The starting design was a 124-residue nanobody seated against the strands of small nuclear ribonucleoprotein G. All structures and binding effects here came from computed models of the complex, not from measurements.

Target: MSKAHPPELKKFMDKKLSMKLNGGRHVQGILRGFDPFMNLVIDECVEMATSGQQNNIGMVVIRGSSIIMLEALQRV

Starting nanobody: EVQLVESGGGLVQPGGSLRLSCAASGFNIGGDYFIGWVRRAPGKGEELVARILPRFGYTSYADSVKGRFTISADISKNTAYLQMNSLRVEDTAVYYCARRLIDIDAIGFNEWYWGQGTLVTVSS

In silico complex, binder last:
Amino acid sequence: MSKAHPPELKKFMDKKLSMKLNGGRHVQGILRGFDPFMNLVIDECVEMATSGQQNNIGMVVIRGSSIIMLEALQRV
Amino acid sequence: EVQLVESGGGLVQPGGSLRLSCAASGFNIGGDYFIGWVRRAPGKGEELVARILPRFGYTSYADSVKGRFTISADISKNTAYLQMNSLRVEDTAVYYCARRLIDIDAIGFNEWYWGQGTLVTVSS
């Protein structure tokens, strides 16, 4: 039985990420934790509305299955 | 019904220690929640002094309490704790346990629940 490891996420710890989620949602925030299934703990999370409005939503958990794209906004 | 019941407050001298407990019911603290301790002193606003996400083992602290307070959780007892060491007069406050649902996809995302508070008085 293979053990799931999130090897690449460690280098993103405490870095600001930009994430595109299912349903056209776009959020940015700081990676504070993760589990082996790529569920992410994001703090200082801001959701980018299509209107251009930015909504501060604080600390969130984002399901790995909801993430379409993920990129660091800071060099890792 | 979601409930948070704090205990462990009391009167203590400066430099002393107290351990607060927050017994949760109606939800599992190992879910997608942070559990936090918020304090309110007379004439001052609220301050989130510590938070924990038990599922992920994530903790964070306000600068005012770093190195002195430690938040922890025991998922099997559905209880969170705040160990307060090296207490100062300015730590005098009512301490509330609070829970926030943080799964961005969940119905009820961002809902807060609060306990009744427990008074901590630091005084000689």

Numbering runs sequentially along each chain, not by an antibody scheme. In the binder's CDR3, I102 and I104 made backbone hydrogen bonds with target V61, while D103 and D105 formed salt bridges with target R63 and R25, respectively. CDR2 covered the neighbouring surface around target V41 and M59.

R to L at position 100 in CDR3 was a predicted loss. The arginine had hydrogen-bonded to the backbone of target I57 and M59. A leucine side chain cannot donate such bonds, which may be why this mutant could not be placed reliably.

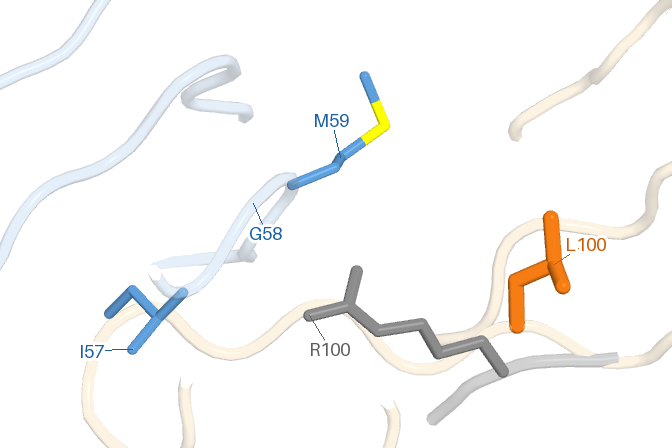
R to L at position 100, laid onto the earlier pose, with the old side chain gray, the new one orange and target I57, G58 and M59 blue. The close-ups each come from a single predicted structure, whose polar contacts are dashed; a bond that most other predictions lack is treated as absent in the text.

R to F at position 55 with F to L at position 56 made predicted binding weaker. In CDR2, R55 had paired with target D35, and F56 had rested against target F34, D35, N39, V41 and V61. The new pose was uncertain; either the missing charge or the missing ring at 56 could have been responsible.

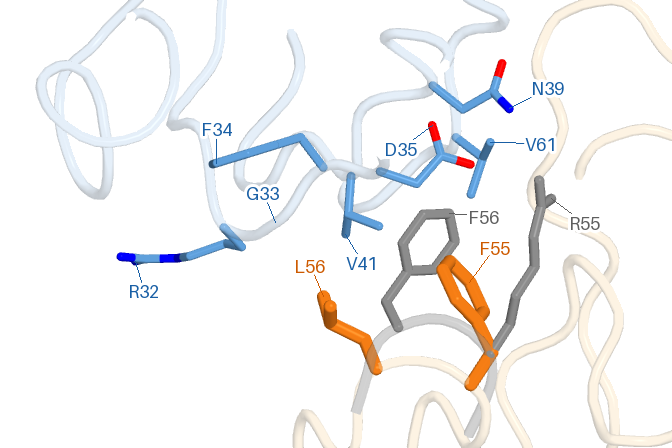
R to F at position 55 and F to L at position 56, near target F34, D35 and V41.

After I to V at position 102, modelled binding moved upward, and this mutant became the working design. Valine kept the backbone bond to target V61 and the packing against V60 and V61. It no longer reached target M59, and binder I104 lost touch with target I57, so the contacts do not explain the gain.

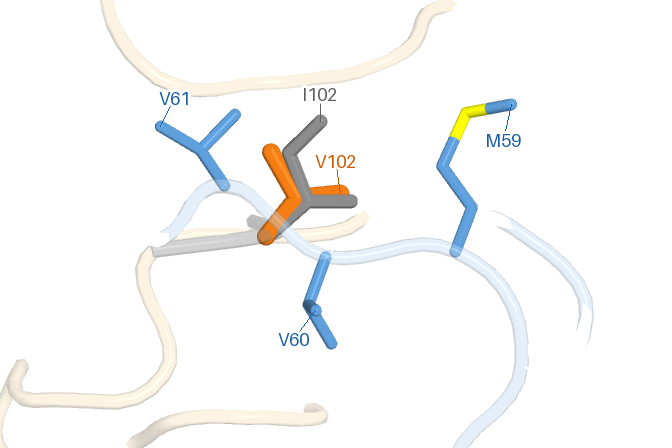
I to V at position 102, beside target M59, V60 and V61.

R to N at position 55 came out about neutral in the prediction and was not kept. The salt bridge to target D35 disappeared, while binder I104 regained target I57. That bridge therefore seemed dispensable.

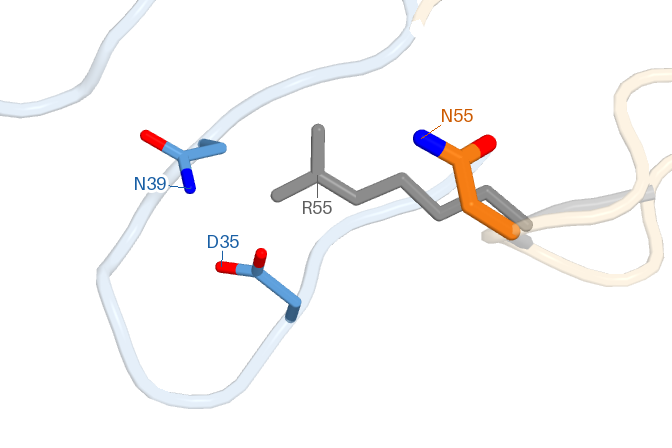
R to N at position 55, with target D35 and N39.

F to K at position 56 with V to M at position 102 made expected binding far weaker, leaving no dependable pose. Lysine put a charge where the ring had covered a largely nonpolar patch, and methionine lengthened the side chain facing target V60 and V61. Either could have hurt.

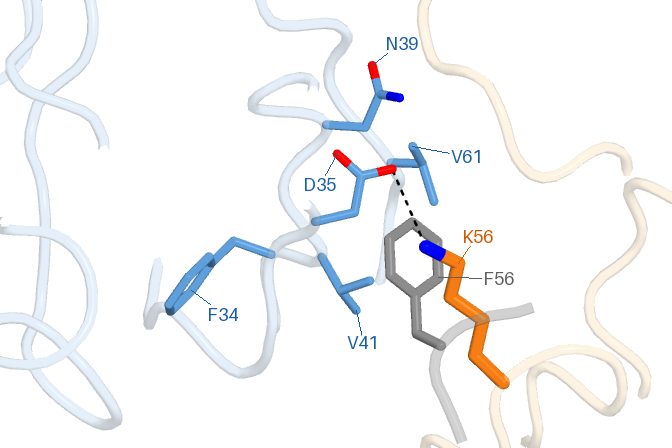
F to K at position 56, among target F34, D35, V41 and V61.

With D to N at position 32 and R to Q at position 100, computed binding fell. In CDR1, N32 settled against target V61, which the aspartate had only grazed. The shorter, neutral Q100 lost the bonds to the target backbone, plausibly the larger cost, and binder R51 and L53 came away from target M59.

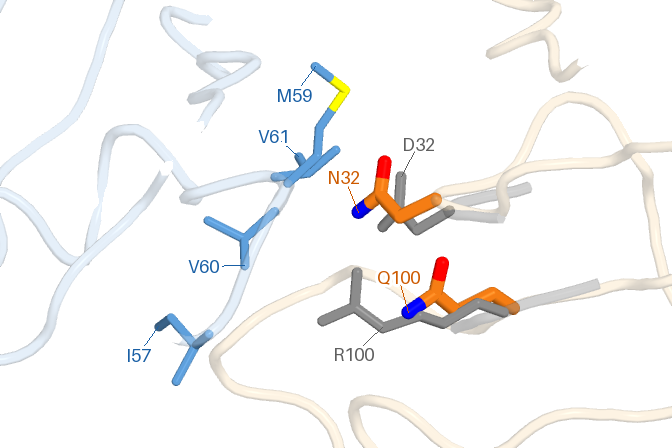
D to N at position 32 and R to Q at position 100, near target I57, M59 and V61.

F to M at position 56 with R to D at position 100 was a large predicted loss. The mutant had no trustworthy placement. It gave up both the broad aromatic contact and the donor to target I57 and M59, and a carboxylate would probably suit backbone carbonyls poorly.

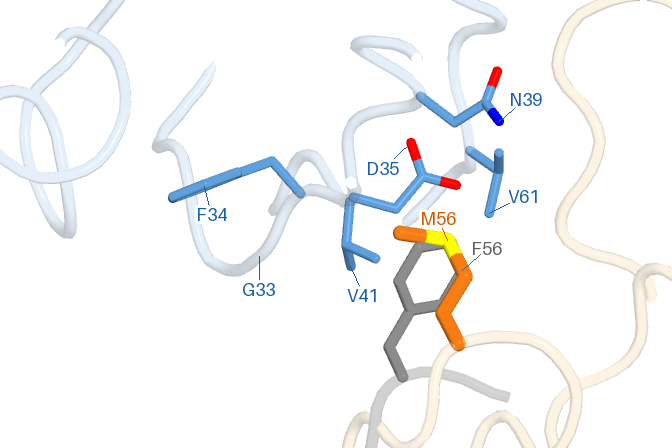
F to M at position 56, with target F34, N39, V41 and V61.

V to G at position 102 weakened modelled binding. The backbone bond to target V61 survived, but the packing against V60 and V61 went, as did the links from binder R51 to target D43 and binder R100 to target I57. Backbone pairing apparently needed the support of a side chain.

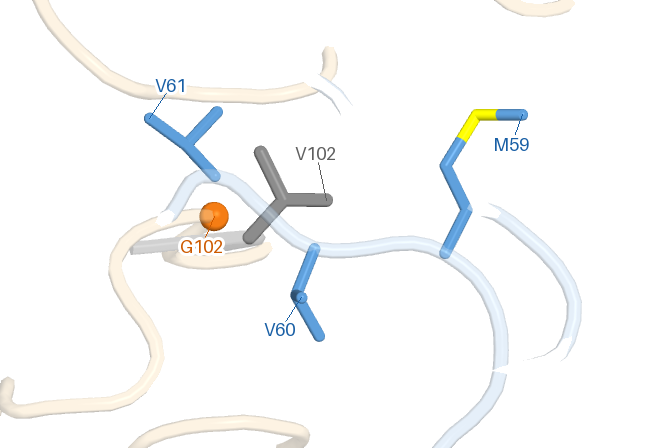
V to G at position 102, beside target M59, V60 and V61.

After R to H at position 100 and F to V at position 109, predicted binding dropped far below that of the working design. Both original residues had touched target I57, with binder F109 also covering target V60. The shorter replacements may have reached neither, though the pose was too uncertain to tell.

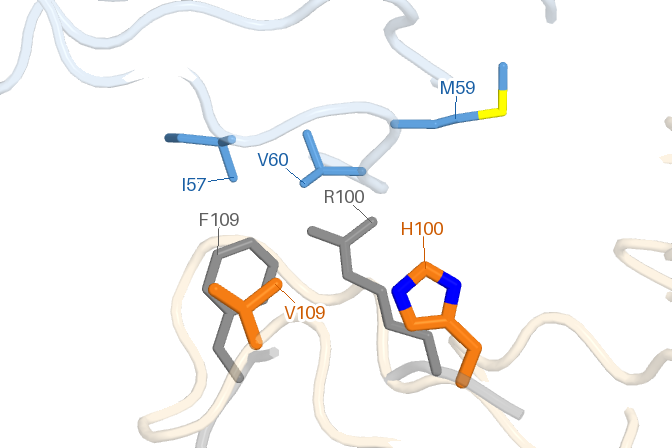
R to H at position 100 and F to V at position 109, near target I57, M59 and V60.

For Y to L at position 58 with F to P at position 109, the computed verdict was a loss. L58 still lay against target R32 but exchanged target M59 for V41, and P109 made no lasting contact. Binder R51 lost target D43, and both it and binder L53 left target M59. Uncovering that methionine may have mattered.

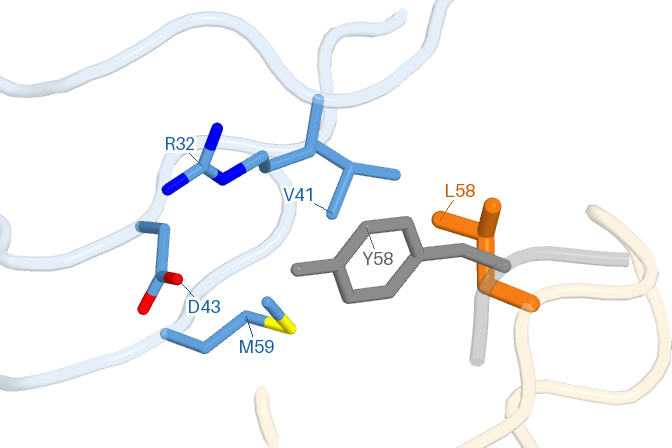
Y to L at position 58, with target R32, V41, D43 and M59.

R to N at position 55 with V to W at position 102 made predicted binding weaker. Tryptophan kept the backbone bond but lay against target V61 and R63 instead of V60 and V61, and binder I104 lost target I62. Since the replacement at 55 had been neutral alone, the bulky indole was the likelier cause.

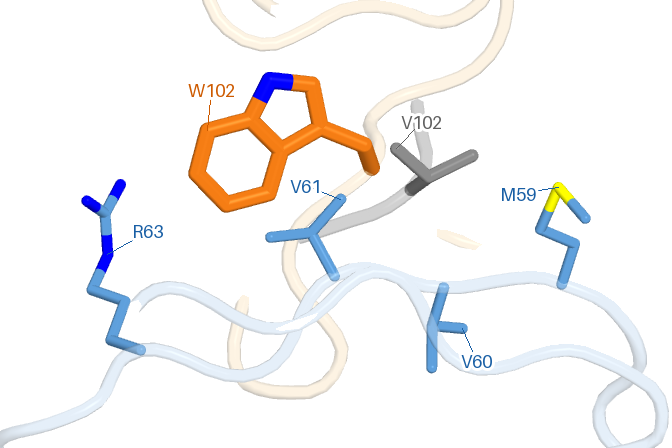
V to W at position 102, beside target V60, V61 and R63.

After D to E at position 105, modelled binding moved downward. Aspartate had formed a salt bridge with target R25 and a hydrogen bond with target S66. Glutamate only brushed them, and binder F109 lost target V60. The charge was unchanged, so the extra methylene probably spoiled the geometry.

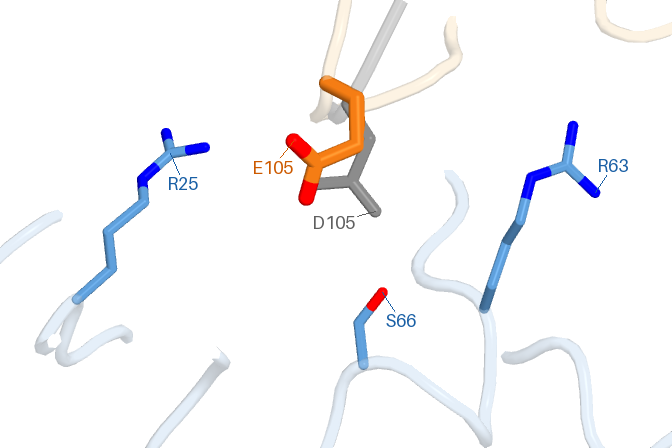
D to E at position 105, with target R25, R63 and S66.

Y to L at position 58 with I to T at position 104 was a heavy predicted loss, without a reliable pose. Binder I104 had lain against target R25 and I62, and Y58 against target R32 and M59. Small, polar threonine may have served poorly beside target I62, but its share was not isolated.

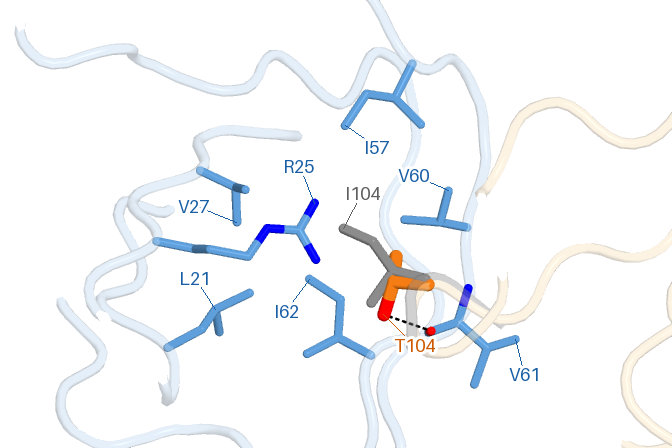
I to T at position 104, among target R25, V60, V61 and I62.

Y to P at position 58 with N to D at position 110 made expected binding much weaker and left the placement unresolved. Binder N110 had held no stable contact. Suspicion thus fell more on proline, which removed the aromatic ring from target R32 and M59 and may have distorted CDR2.

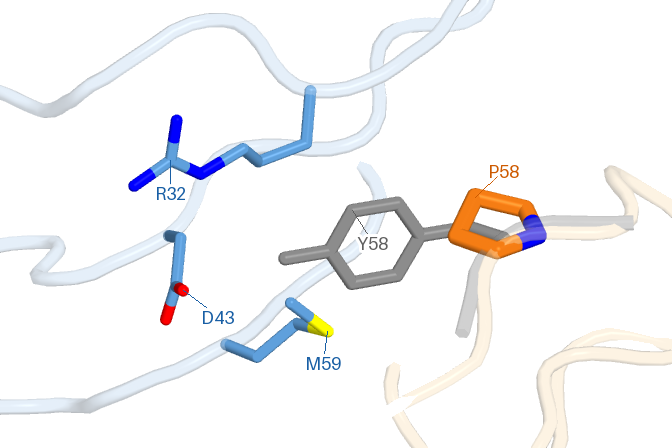
Y to P at position 58, near target R32, D43 and M59.

With D to N at position 32 and F to P at position 109, computed binding moved neither up nor down, and the working design stayed. N32 gained packing against target V61, while position 109 let go of target I57 and V60. Binder R51 and L53 shed the same contacts as when P109 accompanied L58. This hinted that L58 had caused that earlier loss, although N32 may have compensated here.

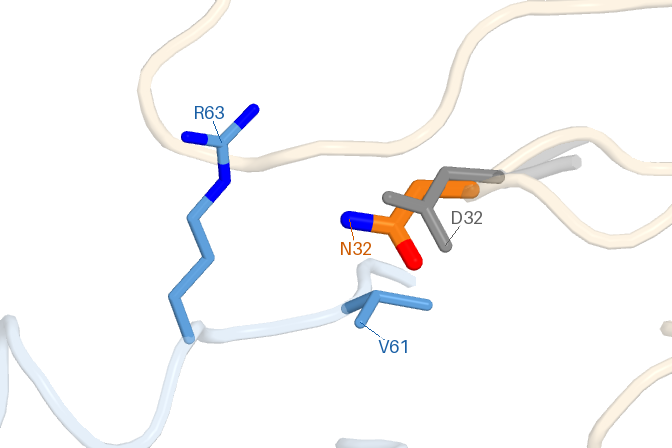
D to N at position 32, with target V61 and R63.

D to N at position 32 with I to L at position 104 was a predicted gain, and both entered the working design. Leucine kept the backbone bond and the contacts with target R25 and I62, and added target V60. N32 met target V61, and binder D103 and D105 gained packing against target R63, though F109 lost target I57. A closer overall fit was plausible, but neither replacement could be credited alone.

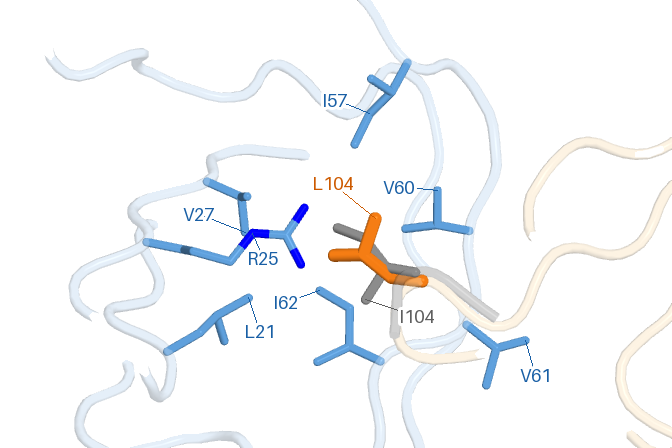
I to L at position 104, among target R25, V60, V61 and I62.

F to H at position 56 with Y to E at position 58 made modelled binding far weaker. No convincing pose emerged. Both CDR2 aromatics had become more polar residues, which presumably made poor partners for target F34, V41 and M59, even with target R32 nearby to attract the glutamate.

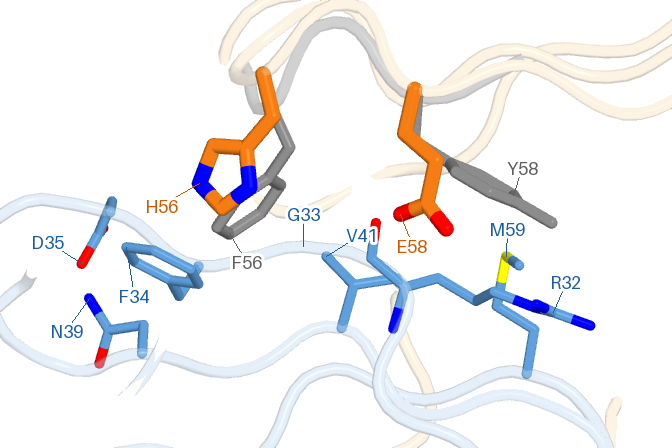
F to H at position 56 and Y to E at position 58, laid onto the earlier pose, near target R32, F34, V41 and M59.

After N to P at position 32 and Y to A at position 58, predicted binding declined. Proline scarcely reached target V61, and alanine kept none of the tyrosine's hold on target R32 and M59. Lost packing at either site could account for the result.

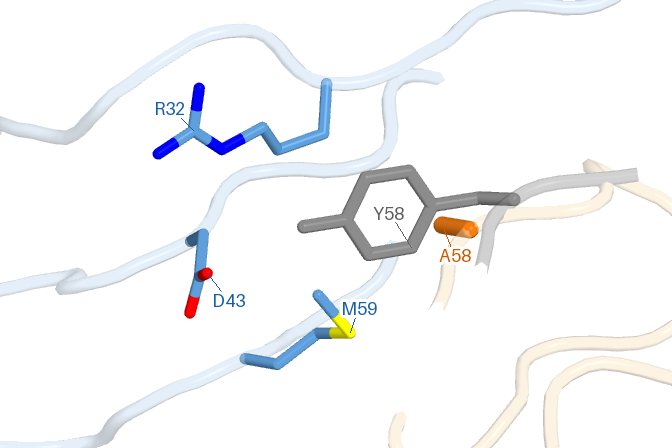
Y to A at position 58, with target R32, D43 and M59.

F to M at position 34 with I to P at position 107 was a computed gain, and both were kept. Binder F34 had only skimmed target M59, M34 made no persistent contact, and position 107 had none before or after. The contacts do not explain this result; an effect on loop shape is one possibility.

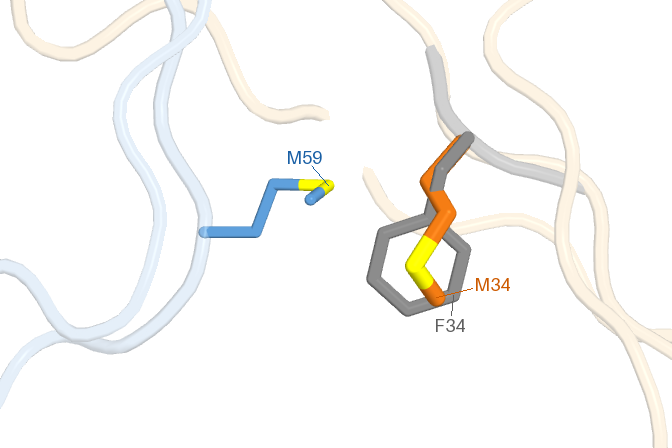
F to M at binder position 34, near target M59.

That mutant was the best overall, with a confidently modelled interface and predicted binding far better than at the start. It carried N32, M34, V102, L104 and P107.

Final nanobody: EVQLVESGGGLVQPGGSLRLSCAASGFNIGGNYMIGWVRRAPGKGEELVARILPRFGYTSYADSVKGRFTISADISKNTAYLQMNSLRVEDTAVYYCARRLVDLDAPGFNEWYWGQGTLVTVSS

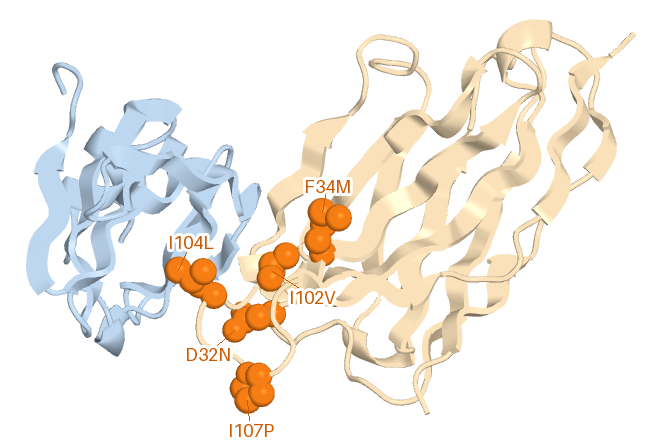
The whole final complex, with the target pale blue, the binder pale orange and side chains that differ from the start as orange spheres.

For this target, the predictions favored a CDR3 whose backbone paired with target V61 through positions 102 and 104. Position 102 did best with compact, nonpolar valine. Position 104 did best with leucine, introduced alongside N32, although only its backbone bond persisted in the final model. Around them, the favored residues were arginine at 100, reaching the backbone of target I57 and M59, and aspartate at 105, meeting target R25 and S66. Binder D103 paired with target R63 but was never varied. In CDR2, the predictions favored aromatics at 56 and 58 over the patch around target V41 and M59, on the evidence of paired replacements only.

The salt bridge from binder position 55 appeared optional, and position 109 tolerated proline in one pairing. The changes to avoid, by these predictions, were replacing R100, lengthening D105, putting glycine or a bulky residue at 102 and, less certainly, making 104 polar or giving up F56 or Y58.